# Mutation trials on a minibinder against a MerR family regulator

The starting design was a 79-residue, largely helical minibinder that had no reliably predicted position on its target, a MerR family transcriptional regulator from Lachnospiraceae. The target sequence may represent a single domain of that protein.

Target sequence: MNKYSISQTAKILCLPKDTLRYYDKIGLVKPQRGKNKYRYYTDMDLLLMQYVEVMKSAGLSLKEISAILHDTLKHTDESRKNVLDILKNRLKELRNKILFYQEAELLMTRTIQSLNIMSCPNDMEQIDEMIKSLYARRVPSKSDEKRIEGKQNEGYL

Starting design: MLTEEERDEIEDLAFDIVISLGPPEVRAAYLRLRGLNPDDFDDEFYERIRRESRLGGLSPGAKAAAIKLAFVILNYYLP

Modelled complex:
């Protein structure tokens, strides 16, 4: 079993040391302390860190990730339902993002073709229509949400 | 000369001071600067951290001094 310092773990995972300290503080990934009182991380801790980072990239908050990790250990119907609800909602959002990026890929492909060869008469008009469609389905930034809304909206898809 | 582990422990103490003793606005500003979301956790989390900290028994003046010192240390390690 390999043991890693916080500095070694940060280098391997390409994460700031403060992120590792924060995960320890919040109980999300807790390394052990050696006889010298220094943190050490195991290969399992590194794998758990990778799970956390992937779930963050999927759009889960640290609170949601913590709930998933804690509720998975409980093995109750209530905890199982809570984890399923979180994952189902995130899956829906991921599917919408996949569709968005597929259309963005098509737009980029068409734009590259228009720049490389003689464009057809309607290429710019079609690009404009694709832009408007993508804009209408984009997830507004936090700044945009505050300016546009004083009230809660359903998530944008 | 300090080892990498000793330096890491000094940084950990400074981080702990800011997180457990810092006023909410100072703590939030530091966390955002480090790419962390202060809204991930509620007041119960921070009260637990404060309760479990040895530093909770310091006078208000000593806490303010500790926070200032922690920021000096941490500023050497900001990107």
């Amino acid at each position: 079993m390999n043991k890693y310092s916080i500095s070694q773990t940060a280098k391997i995972l390409c994460l700031p040391k403060d992120t590792l300290r924060y995960y320890d503080k919040i109980g999300l990934v807790k390394p052990q302390r050696g006889k010298n009182k220094y943190r050490y991380y195991t290969d399992m801790d590194l794998l758990l860190m990778q799970y956390v980072e992937v779930m963050k990239s999927a759009g889960l908050s640290l609170k949601e990730i913590s709930a998933i990790l804690h509720d998975t250990l409980k093995h109750t119907d209530e905890s199982r339902k809570n984890v399923l609800d979180i994952l189902k909602n995130r899956l829906k959002e991921l599917r919408n993002k996949i569709l968005f990026y597929q259309e963005a890929e098509l737009l980029m492909t068409r734009t590259i073709q228009s720049l490389n060869i003689m464009s057809c008469p309607n290429d710019m008009e079609q690009i404009d229509e694709m832009i408007k469609s993508l804009y209408a389905r984009r997830v507004p930034s936090k700044s945009d949400e505050k300016r546009i809304e004083g009230k809660q909206n359903e998530g944008y898809l | 000369m300090l080892t990498e582990e000793e330096r890491d422990e000094i940084e950990d103490l400074a981080f702990d001071i800011v997180i457990s003793l810092g006023p909410p606005e100072v703590r939030a500003a530091y966390l955002r600067l480090r790419g962390l979301n202060p809204d991930d956790f509620d007041d119960e989390f921070y009260e637990r951290i404060r309760r479990e900290s040895r530093l909770g028994g310091l006078s208000p003046g000593a806490k303010a001094a500790a926070i200032k010192l922690a920021f000096v240390i941490l500023n050497y390690y900001l990107p």

All structures and binding outcomes described here were computed, and none was measured. Each trial was built on, and compared with, the best design up to that point, called the working design. Mutations always refer to the binder.

## Trial 1: I49A

I49A was predicted to leave binding to the target about the same. It shortened a hydrophobic side chain in helix 3 to a methyl group. Neither version settled into a reliable pose, so no contacts could be compared, and the starting design remained the working design.

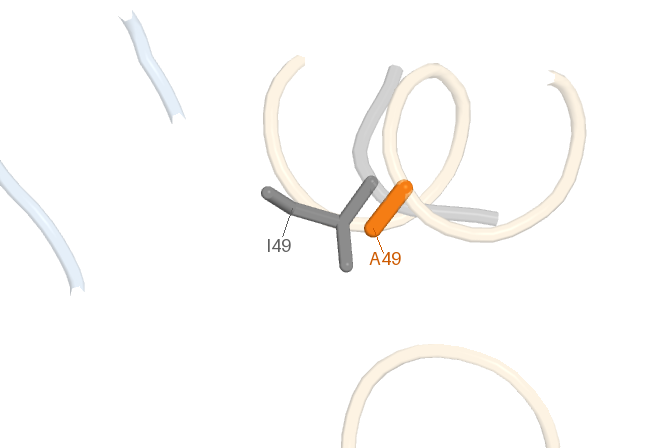
Close-up of I49A, with no target residue near enough to draw; in these close-ups the old side chain is gray, the new one orange and target residues blue. In every panel, a dashed line is a polar contact in that particular model; only those that persist from model to model count as bonds in the text.

## Trial 2: D16N

Once D16N was in place, the binder was predicted to bind more loosely. The mutation removed a negative charge from helix 1 while preserving the side chain's size. The charge may have been useful, but with both poses uncertain no partner could be assigned to it. D16 was retained.

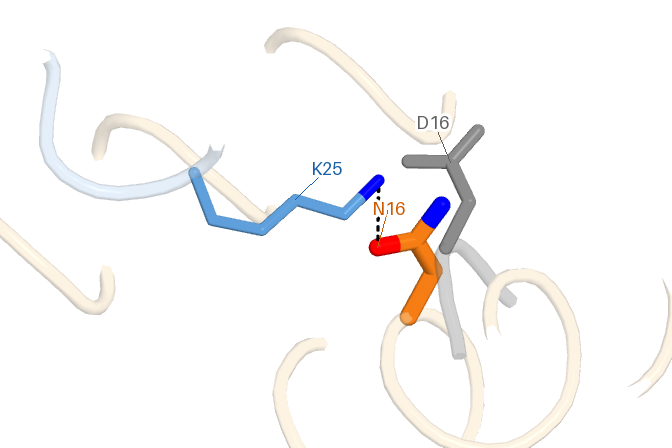
Close-up of D16N with target K25.

## Trial 3: E4D, E9D and F41A

Incorporating E4D, E9D and F41A reduced the predicted affinity. Two acidic side chains in helix 1 were shortened, and a loop lost an aromatic ring. The binder's placement stayed unresolved, leaving the decline unexplained, and the set was discarded.

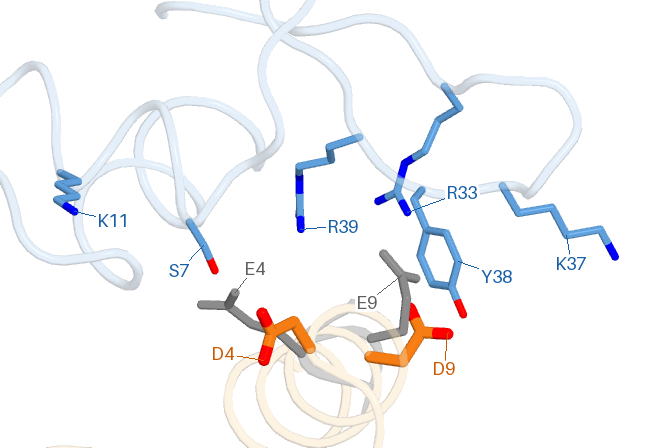
Close-up of E4D and E9D with target S7, K11, R33, K37, Y38 and R39.

## Trial 4: D12E

With D12E, the modelled binder gripped the target worse. This helix 1 position kept its negative charge and gained one methylene group of reach. No dependable pose emerged to show why that was unfavorable, and the mutation was dropped.

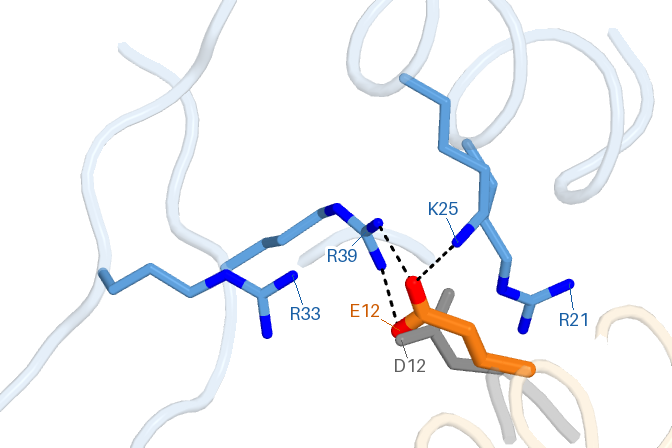
Close-up of D12E with target R21, K25, R33 and R39.

## Trial 5: D12N

When D12N was introduced, predicted binding weakened. Here the length was preserved and the charge removed, again without a trustworthy pose. Neither conservative replacement had improved on aspartate, so the working design was unchanged.

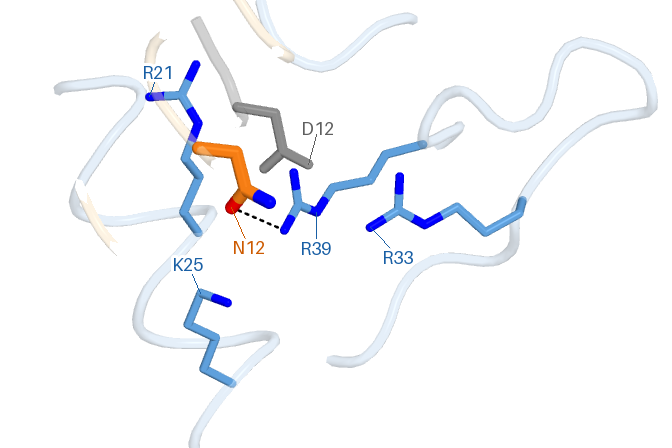
Close-up of D12N with target R21, K25, R33 and R39.

## Trial 6: E6T, F15Y and D16K

E6T, F15Y and D16K together weakened predicted binding. All lay in helix 1, which lost an acid, gained a ring hydroxyl and had one charge reversed. The result agreed with D16N in suggesting a use for the acid at position 16, but the mutations were not separated and the pose remained uncertain. None was kept.

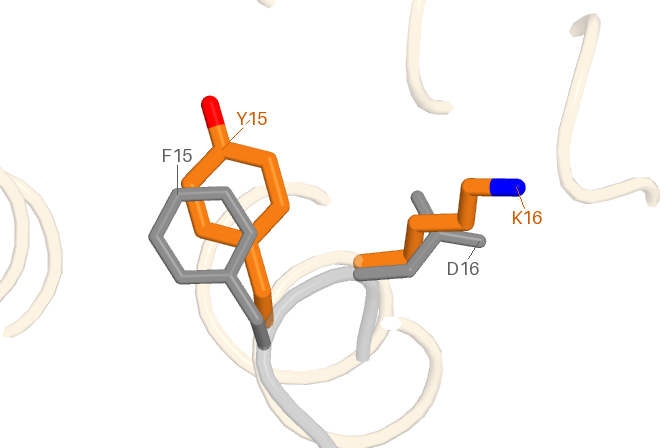
Close-up of F15Y and D16K, with no target residue near enough to draw.

## Trial 7: L36A

Once L36A was made, the binder was predicted to bind more tightly. It now took up a well-defined pose, in which A36, in the loop after helix 2, packed against target P16. A methyl group can sit close to a proline ring, and the bulkier leucine may have obstructed that approach. This variant became the working design.

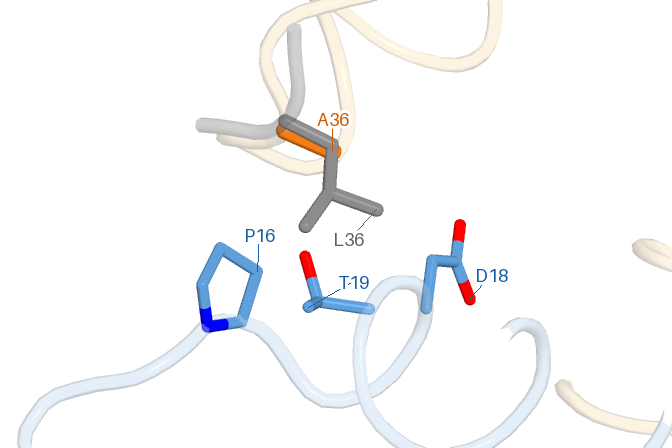
Close-up of L36A with target P16, D18 and T19.

## Trial 8: A29L, F45L and R48T

Incorporating A29L, F45L and R48T made little difference to the predicted affinity. Position 29, in helix 2, had no persistent target contact in either form. In helix 3, F45 had rested against target Y22, K25 and I26, whereas L45 met I26 and L62. T48 lost the hydrogen bond that R48 had made to the backbone of target K25.

Elsewhere, binder E44 gained packing against target K63, and binder I49 against target Y22. Gains and losses may have offset each other, and the set was not carried forward.

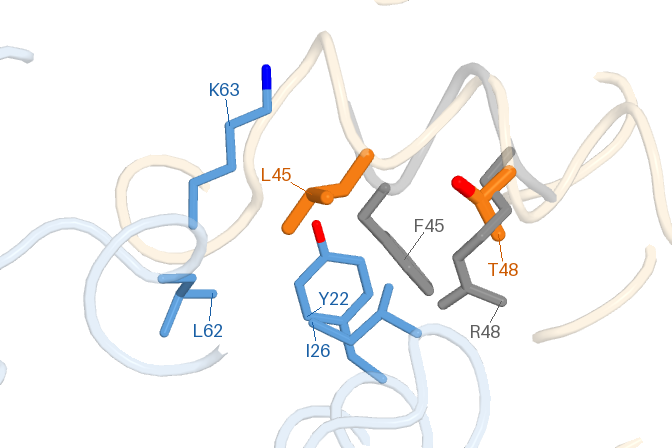
Close-up of F45L and R48T with target Y22, I26, L62 and K63.

## Trial 9: E5D, G35E and F45Y

With E5D, G35E and F45Y, the modelled binder gripped the target far worse, and its pose became unreliable. Previously, E5 in helix 1 had packed on target Y38, the loop residue G35 had grazed target P16, and F45 had lain against target Y22, K25 and I26. A shorter acid, a charged side chain beside the proline, or a hydroxyl in a largely nonpolar patch could each have been responsible. All were discarded.

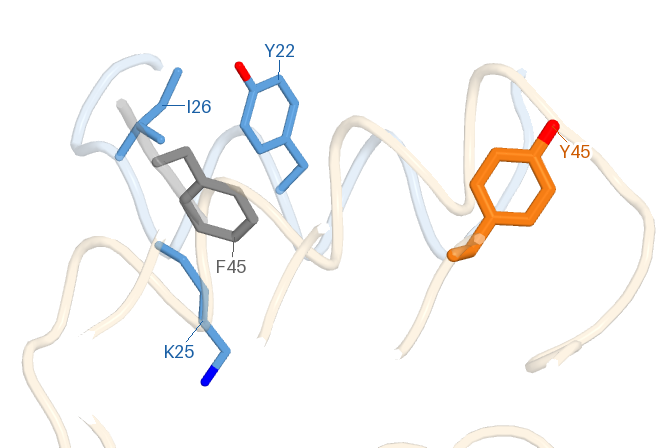
Close-up of F45Y with target Y22, K25 and I26.

## Trial 10: E11M

When E11M was introduced, predicted binding weakened sharply. E11, in helix 1, had formed salt bridges with target K17 and R21. Methionine offered similar length but no charge, and the binder no longer held a definite position. This suggested that the charge pairing anchored the helix, and E11 was retained.

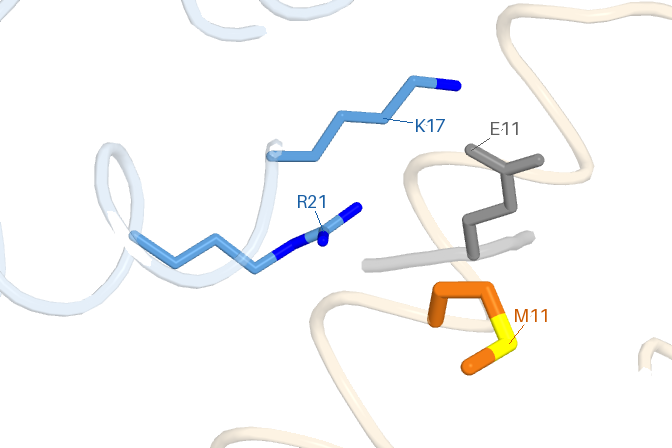
Close-up of E11M with target K17 and R21.

## Trial 11: Y46M

Y46M strengthened predicted binding to the target. Y46, in helix 3, had made no lasting contact, whereas M46 packed against target Y22. Nearby, binder I49 also reached Y22, binder E44 packed on target K63, and binder R48 gained a hydrogen bond to the backbone of target I26. The flexible, nonpolar methionine probably fitted the target's ring better and helped the helix settle. The mutation joined L36A in the working design.

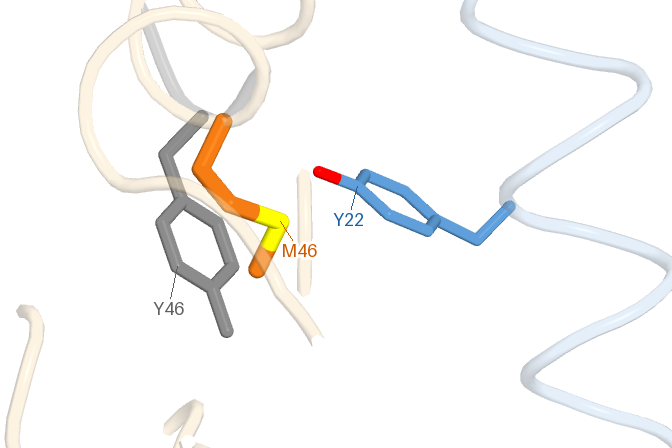
Close-up of Y46M with target Y22.

## Trial 12: D42N, D43Q and I49V

Once D42N, D43Q and I49V were in place, the binder was predicted to bind more loosely. Loop position 42 kept its backbone hydrogen bond to target Y22, and position 43, in helix 3, had no regular partner either way. I49 had packed on target Y22, K25 and I26, but the shorter valine reached only K25. Binder E44 also lost its packing on target K63, as did binder F45 on target Y22.

Thinner packing was a plausible cause, although the removal of two negative charges may also have mattered. The set was rejected.

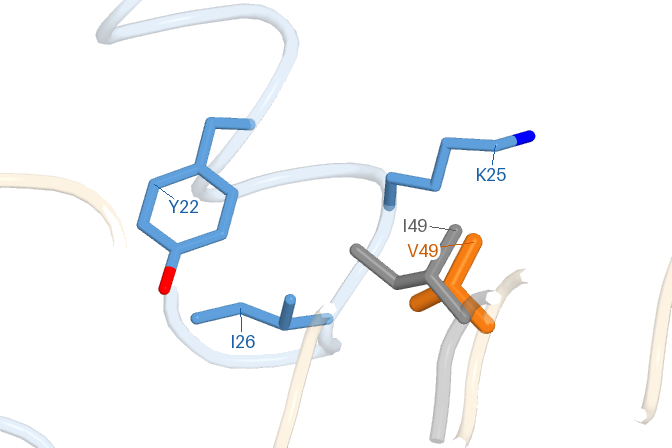
Close-up of I49V with target Y22, K25 and I26.

## Trial 13: I19M

Incorporating I19M did not appreciably alter the predicted affinity. Neither side chain at this helix 1 position touched the target consistently, which fitted a neutral exchange of nonpolar residues. The working design kept I19.

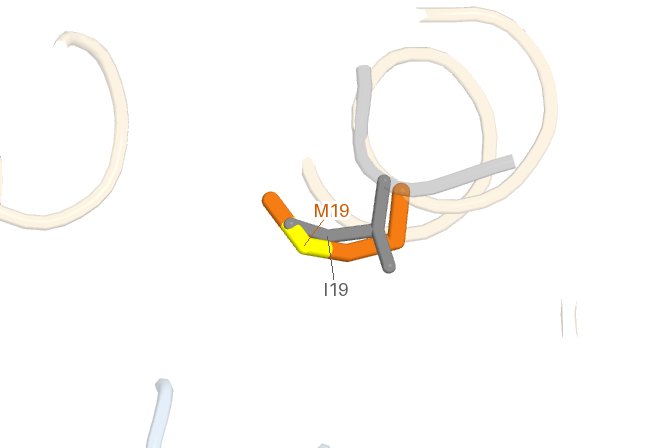
Close-up of I19M, with no target residue near enough to draw.

## Trial 14: E6P, E25K and F41N

With E6P, E25K and F41N, the modelled binder gripped the target much worse and could no longer be placed with confidence. E6 had only brushed target Y38, and E25, in helix 2, had no stable contact, while F41 had packed from its loop against target D18 and Y22. Asparagine removed that aromatic surface, but proline could also have distorted helix 1, and lysine added positive charge against a basic target site. None was carried forward.

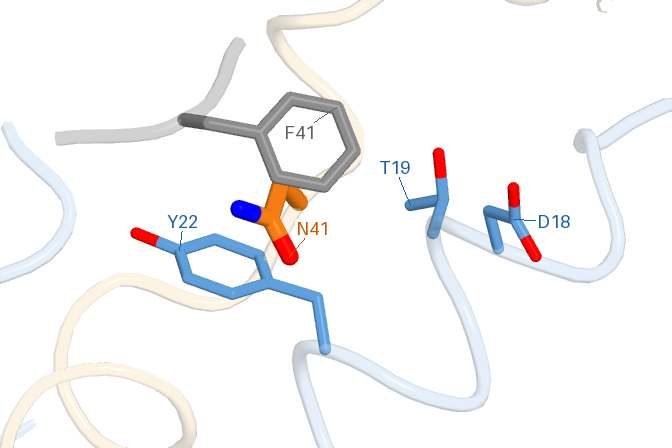
Close-up of F41N with target D18, T19 and Y22.

## Trial 15: E11A

When E11A was introduced, predicted binding fell steeply. The salt bridges to target K17 and R21 disappeared, leaving alanine in only faint contact with R21. A potentially repulsive approach of binder R34 to target K17 also vanished, evidently without compensating. Since both a long and a short neutral residue had fared badly, the negative charge appeared to be what mattered. E11 stayed.

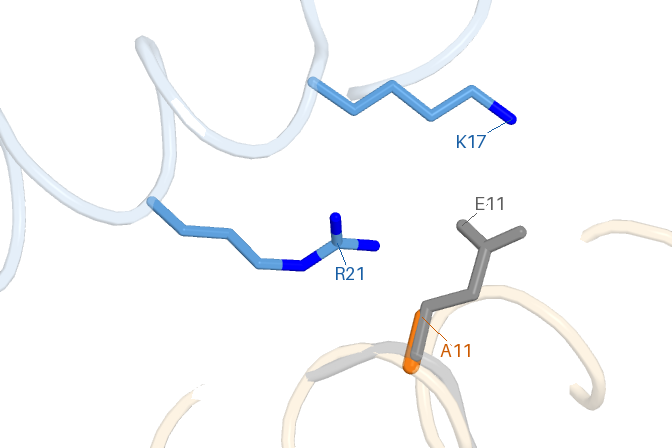
Close-up of E11A with target K17 and R21.

## Trial 16: D12W, S20E and Y76R

D12W, S20E and Y76R together greatly strengthened predicted binding. D12 had packed on target R21 and formed salt bridges with R21, R33 and R39. W12 gave up those bridges and spread across target I6, R21, D24, P31 and R39. An indole ring suits such a site because it can cover nonpolar groups and lie against arginine side chains.

Farther along helix 1, S20 had lacked a steady partner, whereas E20 packed on target K25 and formed a salt bridge with it. Position 76, in helix 4, made no consistent contact in either form.

Binder E9 gained a salt bridge and a hydrogen bond to target R39, the latter through the target's backbone, and binder I19 met target K25. Meanwhile, binder D40 lost its salt bridge to target K56, and binder F45 and I49 left target Y22. The contacts pointed to W12 and E20, though neither was tested alone. All three mutations entered the working design.

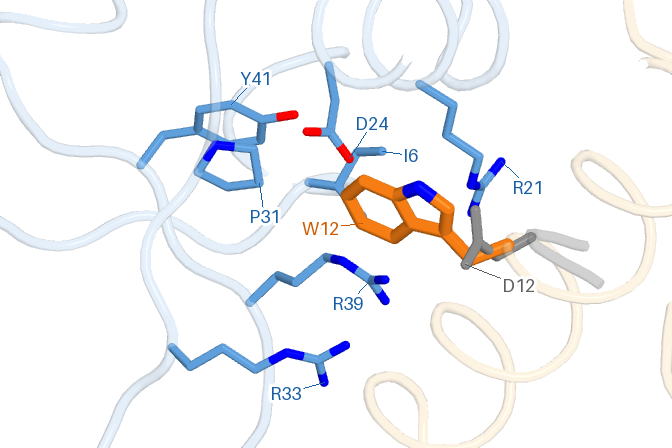
Close-up of D12W with target I6, R21, D24, P31, R33, R39 and Y41.

## Trial 17: P23T

Once P23T was made, the binder was predicted to bind more loosely. Neither residue, in the loop after helix 1, engaged the target steadily. Binder I19 lost target K25, while binder D40 and F45 regained target K56 and Y22, respectively. These shifts did not clearly explain the decline; proline may have helped by stiffening the loop. P23 was retained.

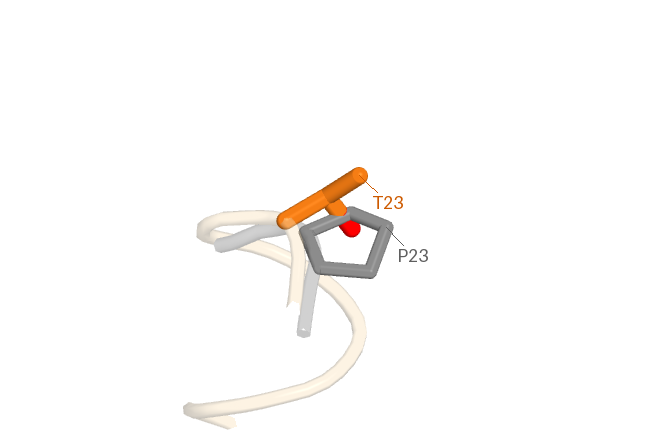
Close-up of P23T, with no target residue near enough to draw.

## Trial 18: F45I

Incorporating F45I left the predicted affinity essentially unaltered. F45 had packed on target I26, L62 and K63, whereas I45 lay against Y22 and I26. Binder D40 recovered its salt bridge to target K56, and binder E44 lost its packing on target K63. As with leucine earlier, an aliphatic side chain seemed able to substitute for the ring. The working design kept F45.

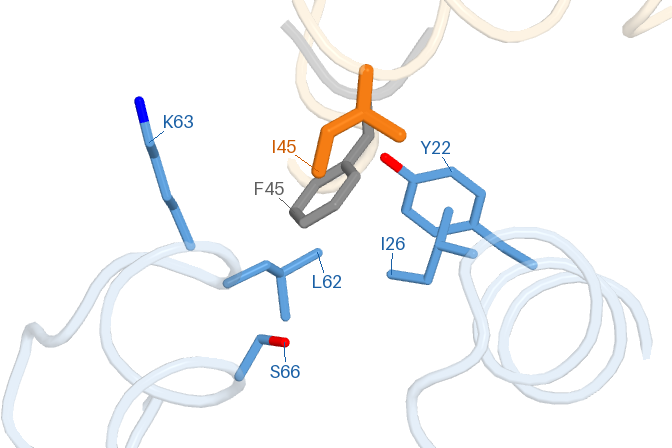
Close-up of F45I with target Y22, I26, L62, K63 and S66.

## Trial 19: W12D, F41V and I67V

With W12D, F41V and I67V, the modelled binder gripped the target worse. The restored aspartate formed salt bridges with target R21 and R39 but, of the tryptophan's packing partners, kept only R21. V41 still touched target Y22, and position 67, in helix 4, had no sustained contact before or after.

Binder E9 lost its salt bridges to target R33 and R39 and its hydrogen bond to the R39 backbone. Binder D40 paired with target K56 and binder R48 packed on target I26, apparently without making up the loss. The result was consistent with a benefit from W12, though the accompanying mutations prevented a clean test. The set was discarded.

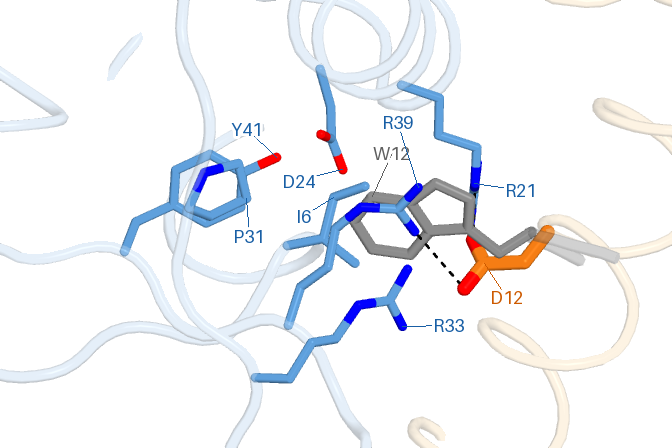
Close-up of W12D with target I6, R21, D24, P31, R33, R39 and Y41.

## The final design

The best design was that of trial 16, carrying D12W, S20E, L36A, Y46M and Y76R. It had a confidently modelled interface and was predicted to bind far better than the starting design.

Final design: MLTEEERDEIEWLAFDIVIELGPPEVRAAYLRLRGANPDDFDDEFMERIRRESRLGGLSPGAKAAAIKLAFVILNRYLP

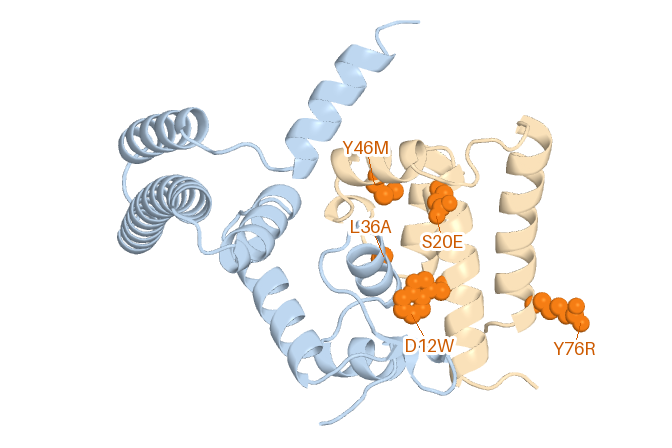
The final complex, with the target pale blue, the binder pale orange and side chains that differ from the start shown as orange spheres.

## What the predictions favored against this target

The predictions favored an acidic helix 1 laid along the target's basic residues. The clearest requirement was a negative charge at binder position 11, facing target K17 and R21. In the final model, binder D8 also paired with target K17, binder E9 with target R33 and R39, and binder D16 and E20 with target K25. Among these acids, a large aromatic residue at position 12 appeared to suit the surface formed by target I6, R21, D24, P31 and R39, although that evidence came from combined mutations.

Nonpolar packing completed the interface. Binder F15, F41 and M46 gathered around target Y22, with methionine preferred to tyrosine at position 46. Binder position 45, beside target I26, tolerated phenylalanine, isoleucine or leucine. At binder position 36, next to target P16, a small alanine was preferred to leucine.

The predictions argued against neutralizing binder E11 or D16 and against replacing binder P23 with threonine. More tentatively, they discouraged shrinking binder F41, since every variant that did so fared worse, although each carried other mutations too.